Student: The site on this target, an archaeal mannose-6-phosphate isomerase type II C-terminal domain-containing protein, mixes greasy side chains with acidic ones across its strands. How does a binder cover the first kind without burying the second unpaired?

The target is: MGRIEKPWGYEDQVLCTQVEVGGERGMLGIRKLVLNADEMTSYAKHEHQADIIYLEKGSATLRIDENLEELDKEDSKVVRPGQNHQIQNIDSQVVEILEISFPYKPDDIERVEDPYSEER

The starting 68-residue minibinder is: NHVNMDFDAGAMTDAQLLVKLGDLINFFLAPARAGLPVPSRRLFRRAFRAPKRVLRVLEEHRRRRAAQ

Predicted structure:
């Protein structure tokens, strides 16, 4: 059970196991993301993986393609395969997110914007 | 896609909990994967309590095994 440090905070793996979802067997990945104040994730998409993004603590802006949605505690949103998405913490406190992914494939990611790559 | 959210997670084995978790996650994902309207955020808010309950029980089981 490892924590991965990120420029915006950290993530912990909650569960990574084979399950059946709607008749499809695949890996279910569940991670806790903790974003520091005023930080954001990369703007990226998945070819096969779908995500459920659930706000456990704080408020965040979720960018999906051309749309912005504000999420408060206990709000959730589904991100479909092929949709670019980015989570931004606009709160003055940390934001805690439960991200549920199926089929979970860590290499199934294409980053369009990485807010920290140009700043080192 | 129908899923029963009225269940006693504390009475379930890990195998039963994982089957249940898959069914619960399907409730959220199936409409989107089929290109259908996704339920409102208000409905998701209430429905999300069930998978969190399953995860809590699975973690409790893991902690009990680790303490043995």
């Amino acid at each position: 059970m490892g924590r991965i440090e990120k420029p915006w905070g950290y993530e912990d793996q909650v569960l990574c196991t084979q399950v059946e979802v709607g008749g499809e067997r695949g890996m279910l990945g569940i991670r806790k993301l903790v974003l520091n104040a005023d930080e954001m994730t990369s703007y990226a998409k998945h070819e096969h993986q779908a995500d459920i993004i659930y706000l456990e603590k704080g408020s965040a802006t979720l960018r999906i393609d051309e749309n912005l949605e504000e999420l408060d505690k206990e709000d959730s949103k589904v991100v479909r395969p092929g949709q670019n998405h980015q989570i931004q913490n606009i709160d003055s406190q940390v934001v805690e997110i439960l991200e549920i992914s199926f089929p979970y494939k860590p290499d199934d990611i294409e980053r369009v914007e990485d807010p920290y790559s140009e700043e080192r | 896609n129908h899923v029963n959210m009225d269940f006693d997670a504390g009475a379930m084995t890990d195998a039963q909990l994982l089957v249940k978790l898959g069914d619960l996650i399907n409730f959220f994902l199936a409409p989107a994967r089929a290109g259908l309207p996704v339920p409102s955020r208000r409905l998701f808010r209430r429905a999300f309590r069930a998978p969190k309950r399953v995860l809590r029980v699975l973690e409790e089981h893991r902690r009990r095994r680790a303490a043995q």

Tutor: It uses two helices. Binder Ile25, Phe28 and Leu29 in the first and Phe48 in the second gather around target Ile52, while binder Arg33, Arg45 and Lys52 pair with target carboxylates. All structures and binding effects here are model predictions, not experimental findings. Each mutant is compared with the baseline, the best design so far.

Student: Is the L36K, R45N mutant better, worse or a tie?

Tutor: Predicted to be far worse. Binder Leu36, in a loop, hydrogen-bonds through its backbone to target Arg80, and second-helix Arg45 forms a salt bridge with target Asp75. Neutral asparagine cannot replace that charge, but the mutant has no reliable docked structure, and neither mutation can be blamed alone.

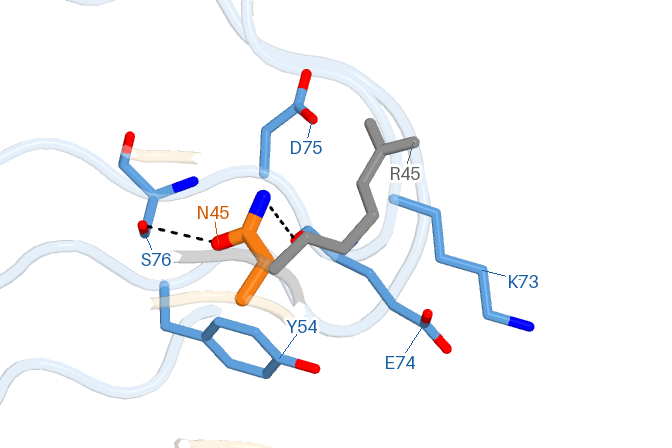
Binder mutation R45N, with the old side chain gray, the new one orange, and target residues including Glu74 and Asp75 blue. Only one of the repeated predictions is pictured each time, with dashes for its possible hydrogen bonds; the text counts only contacts that most of the models share.

Student: Suppose I say N26Q impairs recognition of the target. True?

Tutor: True, and severely, in the prediction. On the first helix, Asn26 rests against target Val21 and Gly22. Glutamine keeps both and adds a hydrogen bond to the Gly22 backbone, while binder Ile25 loses target Ile52. The longer side chain may disturb nearby packing.

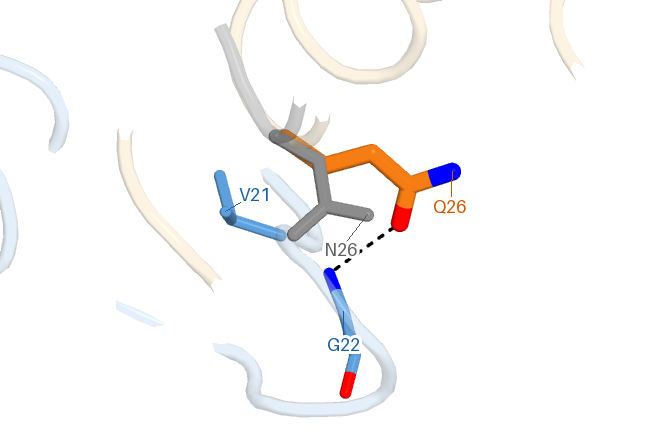
N26Q beside target Val21 and Gly22.

Student: Does G35V give better affinity than the baseline?

Tutor: No, far poorer predicted affinity. Binder Gly35 only grazes target Arg80, and the valine mutant cannot be placed with confidence. Perhaps this loop needs a backbone shape that glycine adopts easily and branched valine resists.

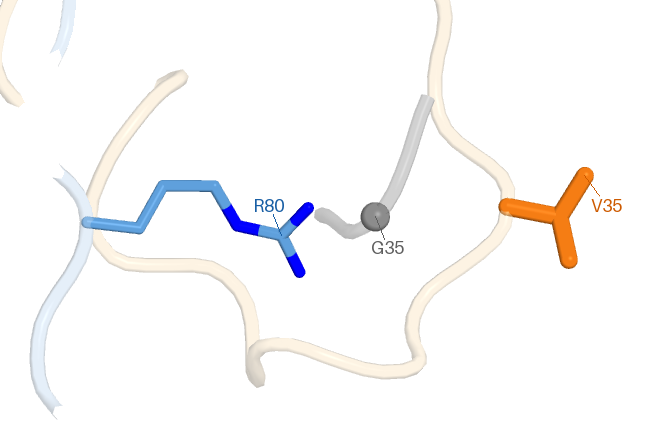
G35V near target Arg80.

Student: Does F48L favour binding or disfavour it?

Tutor: It is predicted to disfavour it strongly. Binder Phe48 spans a hydrophobic patch of target Ile52, Tyr54, Leu98 and Ile100. Shorter, forked leucine may fit that surface poorly, though no dependable arrangement emerges to show how.

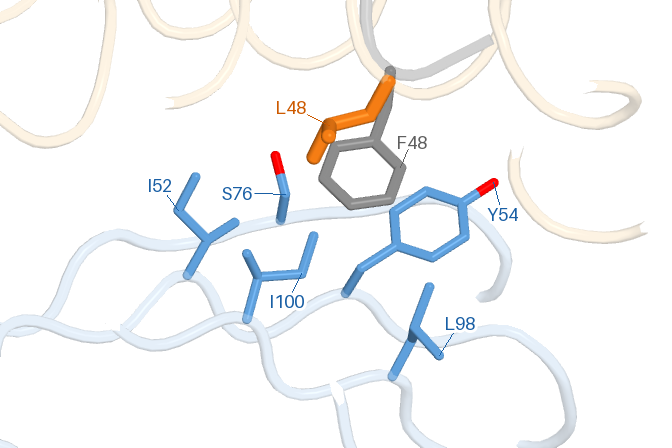
F48L with target Ile52, Tyr54, Leu98 and Ile100.

Student: Do N26E and K52R together impair binding?

Tutor: Yes, modelled binding is badly impaired. Binder Glu26 still meets target Val21 and Gly22, but brings negative charge toward an acidic site. Binder Arg52 stays against target Tyr54 without the lysine's salt bridge to target Glu56. Either mutation could be responsible.

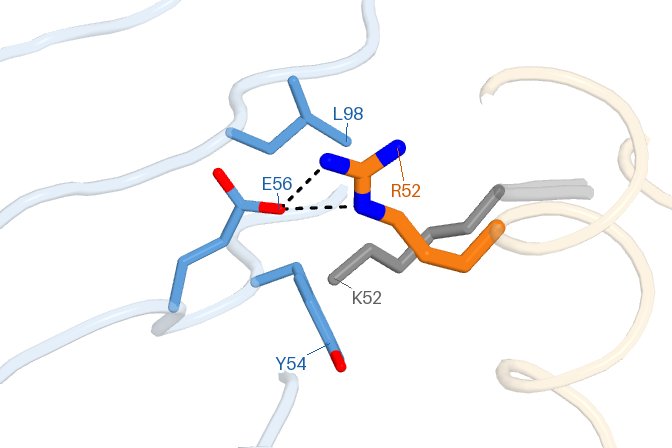
K52R with target Tyr54, Glu56 and Leu98.

Student: How would you tag L55F: better, worse or tie?

Tutor: Much worse, as computed. Second-helix Leu55 touches target Ile30, and phenylalanine also reaches target Val14 and Leu98. However, the binder shifts, and its Lys52 comes off target Tyr54. The ring seems too bulky to fit without moving its neighbours.

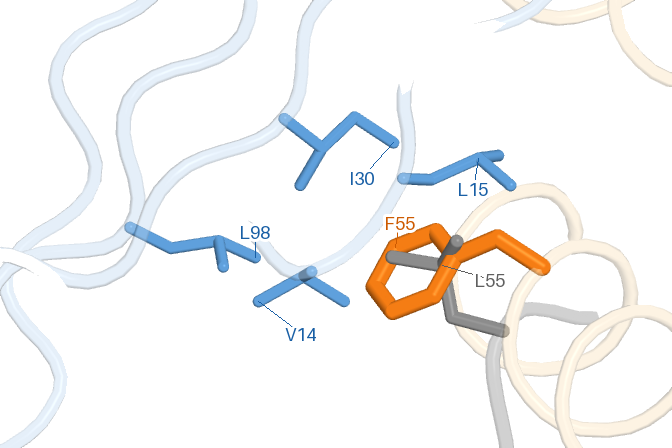
L55F among target Val14, Leu15, Ile30 and Leu98.

Student: Is it true that F48M would impair recognition?

Tutor: Not true; predicted recognition improves, and this becomes the baseline. Of the ring's target partners, methionine keeps only Tyr54, to which binder Lys52 gains a hydrogen bond. A flexible, unbranched chain may settle here more comfortably than either phenylalanine or leucine.

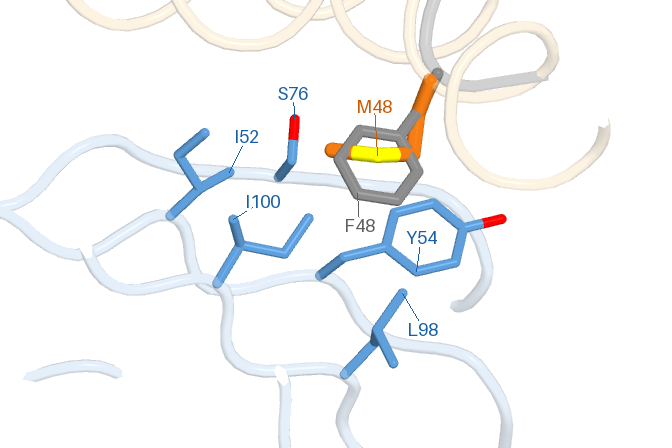
F48M with target Ile52, Tyr54, Leu98 and Ile100.

Student: Do M48L and K52M improve affinity over that baseline?

Tutor: No, expected affinity is far poorer. Binder Leu48 touches target Ile52 and Tyr54. Binder Met52 still lies against Tyr54, but loses the hydrogen bond to it and the salt bridge to target Glu56. Leucine's earlier showing makes it a suspect, though the lost polar contacts may also matter.

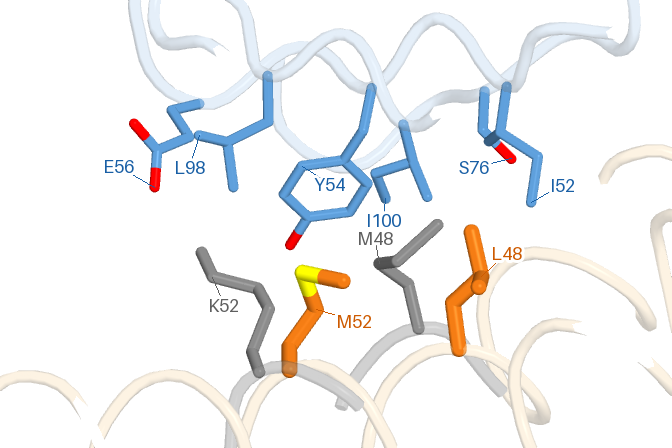
M48L and K52M with target Ile52, Tyr54 and Glu56.

Student: Is N26G favourable or unfavourable for binding?

Tutor: Favourable, by prediction, so it joins Met48 in the baseline. Glycine nearly gives up target Val21 and Gly22, while binder Arg33 gains contact with target Ala50 and Pro81 and a hydrogen bond to the target's His48 backbone. Removing the side chain may let the helix settle differently.

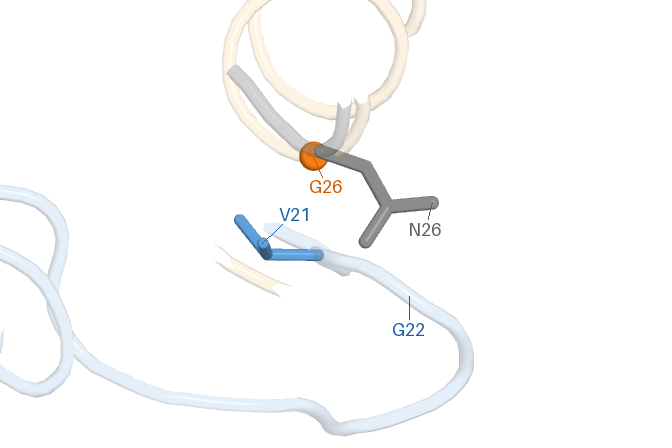
N26G beside target Val21 and Gly22.

Student: Does G26N combined with P51I impair binding?

Tutor: No, predicted binding improves, and both are carried forward. Binder Asn26 regains target Val21 and Gly22. In the second helix, Pro51 has no lasting partner, whereas isoleucine reaches target Ile100, as binder Met48 now does too. Only P51I separates this design from the lower-ranked F48M mutant, so it earns the credit, plausibly by adding hydrophobic surface and steadying the helix.

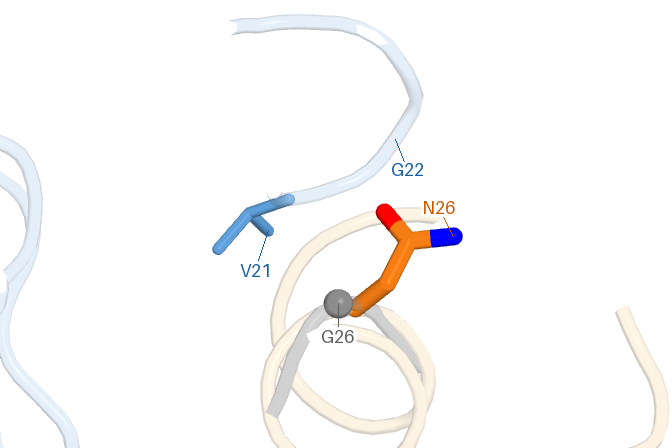
G26N beside target Val21 and Gly22.

Student: Better, worse or tie for R33Y?

Tutor: A predicted tie, so the baseline stays. First-helix Arg33 forms a salt bridge with target Glu24, while tyrosine leans on target Pro81 instead. Ring packing may compensate for the lost charge pair.

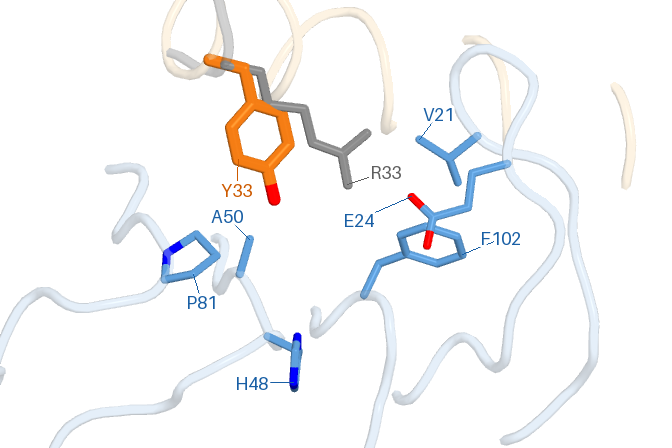
R33Y with target residues including Glu24 and Pro81.

Student: L18Y would impair recognition: true or not?

Tutor: Not true; modelled recognition holds about steady. Binder Leu18 merely brushes target Thr17, Gln18 and Val19. Tyrosine sits more firmly on Thr17, but this apparently peripheral contact brings no clear gain, and leucine stays.

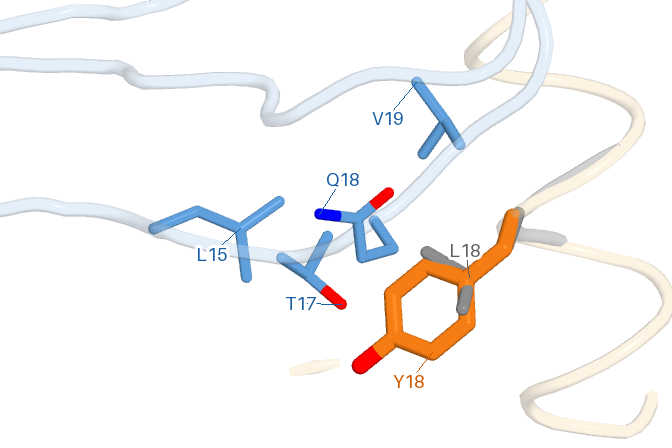
L18Y near target Thr17, Gln18 and Val19.

Student: Does F28V beat the baseline for affinity?

Tutor: No, computed affinity is about equal. Binder Phe28 covers target Ile52, Ser76 and Val78, while smaller valine reaches only Ile52. Binder Leu29 picks up target Val78, which may offset the loss. The baseline keeps phenylalanine.

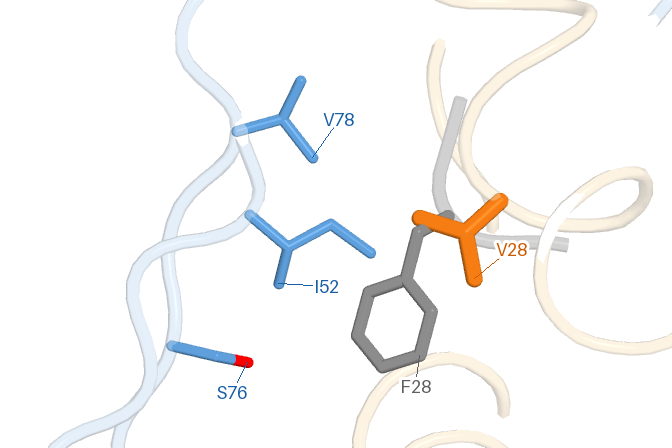
F28V facing target Ile52, Ser76 and Val78.

Student: Does F28V paired with R41Y favour binding or disfavour it?

Tutor: Neither, the prediction suggests. Valine behaves as before. Second-helix Arg41 pairs with target Asp75, which tyrosine scarcely reaches. Since F28V alone also ties, that salt bridge looks dispensable. Neither mutation is kept.

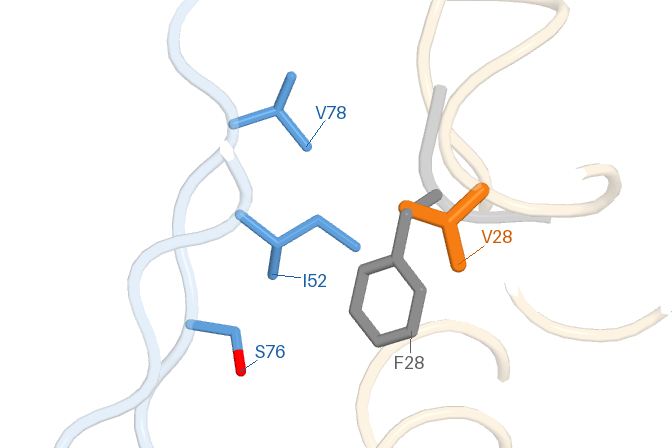
F28V in the double mutant, with target Ile52, Ser76 and Val78.

Student: Is binding impaired by I25V with K52F?

Tutor: No, predicted binding is about unchanged, and the baseline stands. Binder Val25 keeps target Val21 and Leu28 but falls short of Ile52 and Ile100. Binder Phe52 keeps target Tyr54 and trades the Glu56 salt bridge for contact with Leu98. That charge pair therefore seems inessential, at least in this combination.

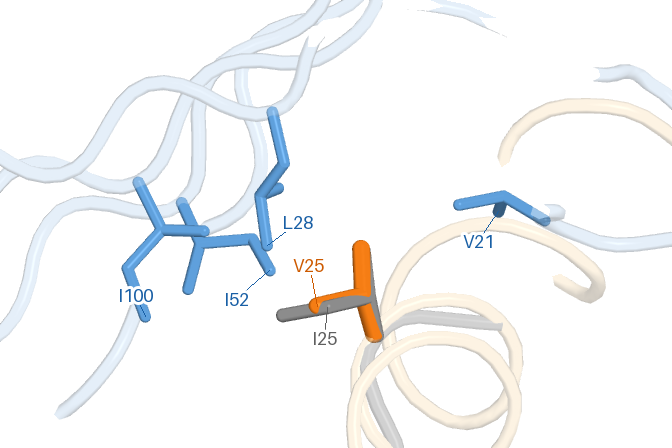
I25V with target Val21, Leu28, Ile52 and Ile100.

Student: And which tag fits I25T: better, worse or tie?

Tutor: A tie, as modelled. Threonine keeps target Val21 but loses Leu28, Ile52 and Ile100, and binder Leu29 loses target Phe102. The contacts do not explain why a smaller, polar residue costs so little here.

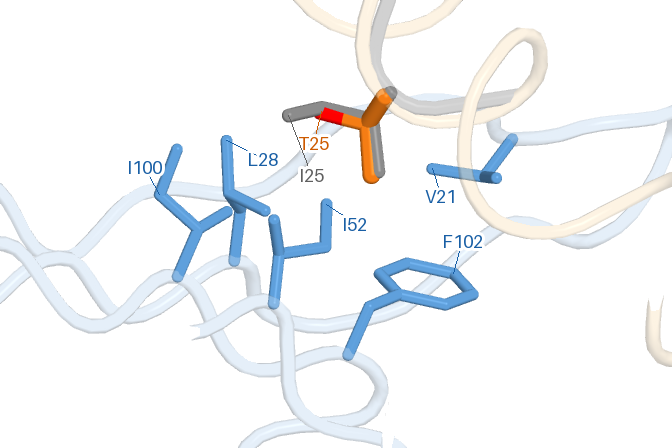
I25T with target Val21, Leu28, Ile52, Ile100 and Phe102.

Student: Which design ranks highest overall?

Tutor: The one carrying F48M and P51I, with Asn26 restored, which is predicted to bind far better than the start.

Its sequence is: NHVNMDFDAGAMTDAQLLVKLGDLINFFLAPARAGLPVPSRRLFRRAMRAIKRVLRVLEEHRRRRAAQ

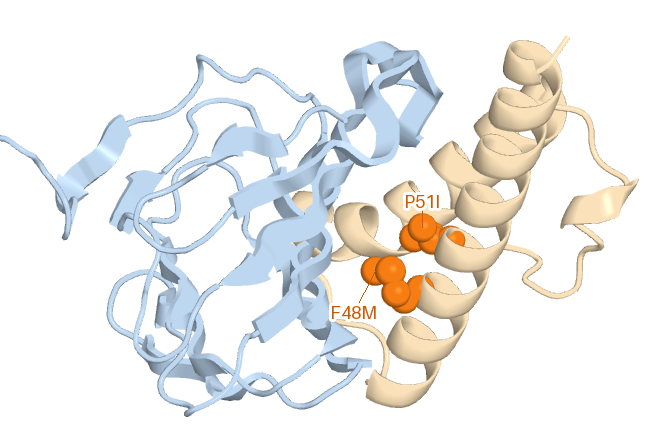
The final complex, with the target pale blue, the binder pale orange, and the side chains changed by F48M and P51I as orange spheres.

Student: So what does this target want from a binder?

Tutor: The predictions favour a hydrophobic face laid across the strands. Binder Leu21, Ile25, Phe28 and Leu29 cover the area around target Leu28 and Ile52, with smaller residues tolerated at 25 and 28. The second helix looks more selective: flexible methionine at 48 against target Tyr54 and Ile100, isoleucine rather than proline at 51, and leucine at 55 against target Ile30.

Around that face, binder Arg33, Arg41, Arg45, Arg49 and Lys52 meet target acids, although aromatic replacements at 33, 41 and 52 appear in mutants that tie. The predictions also favour asparagine or glycine at binder position 26 and glycine at 35. They argue against longer side chains at 26, leucine at 48, phenylalanine at 55, and combining L36K with R45N. Added contacts seem to help only when the surrounding interface can accommodate them.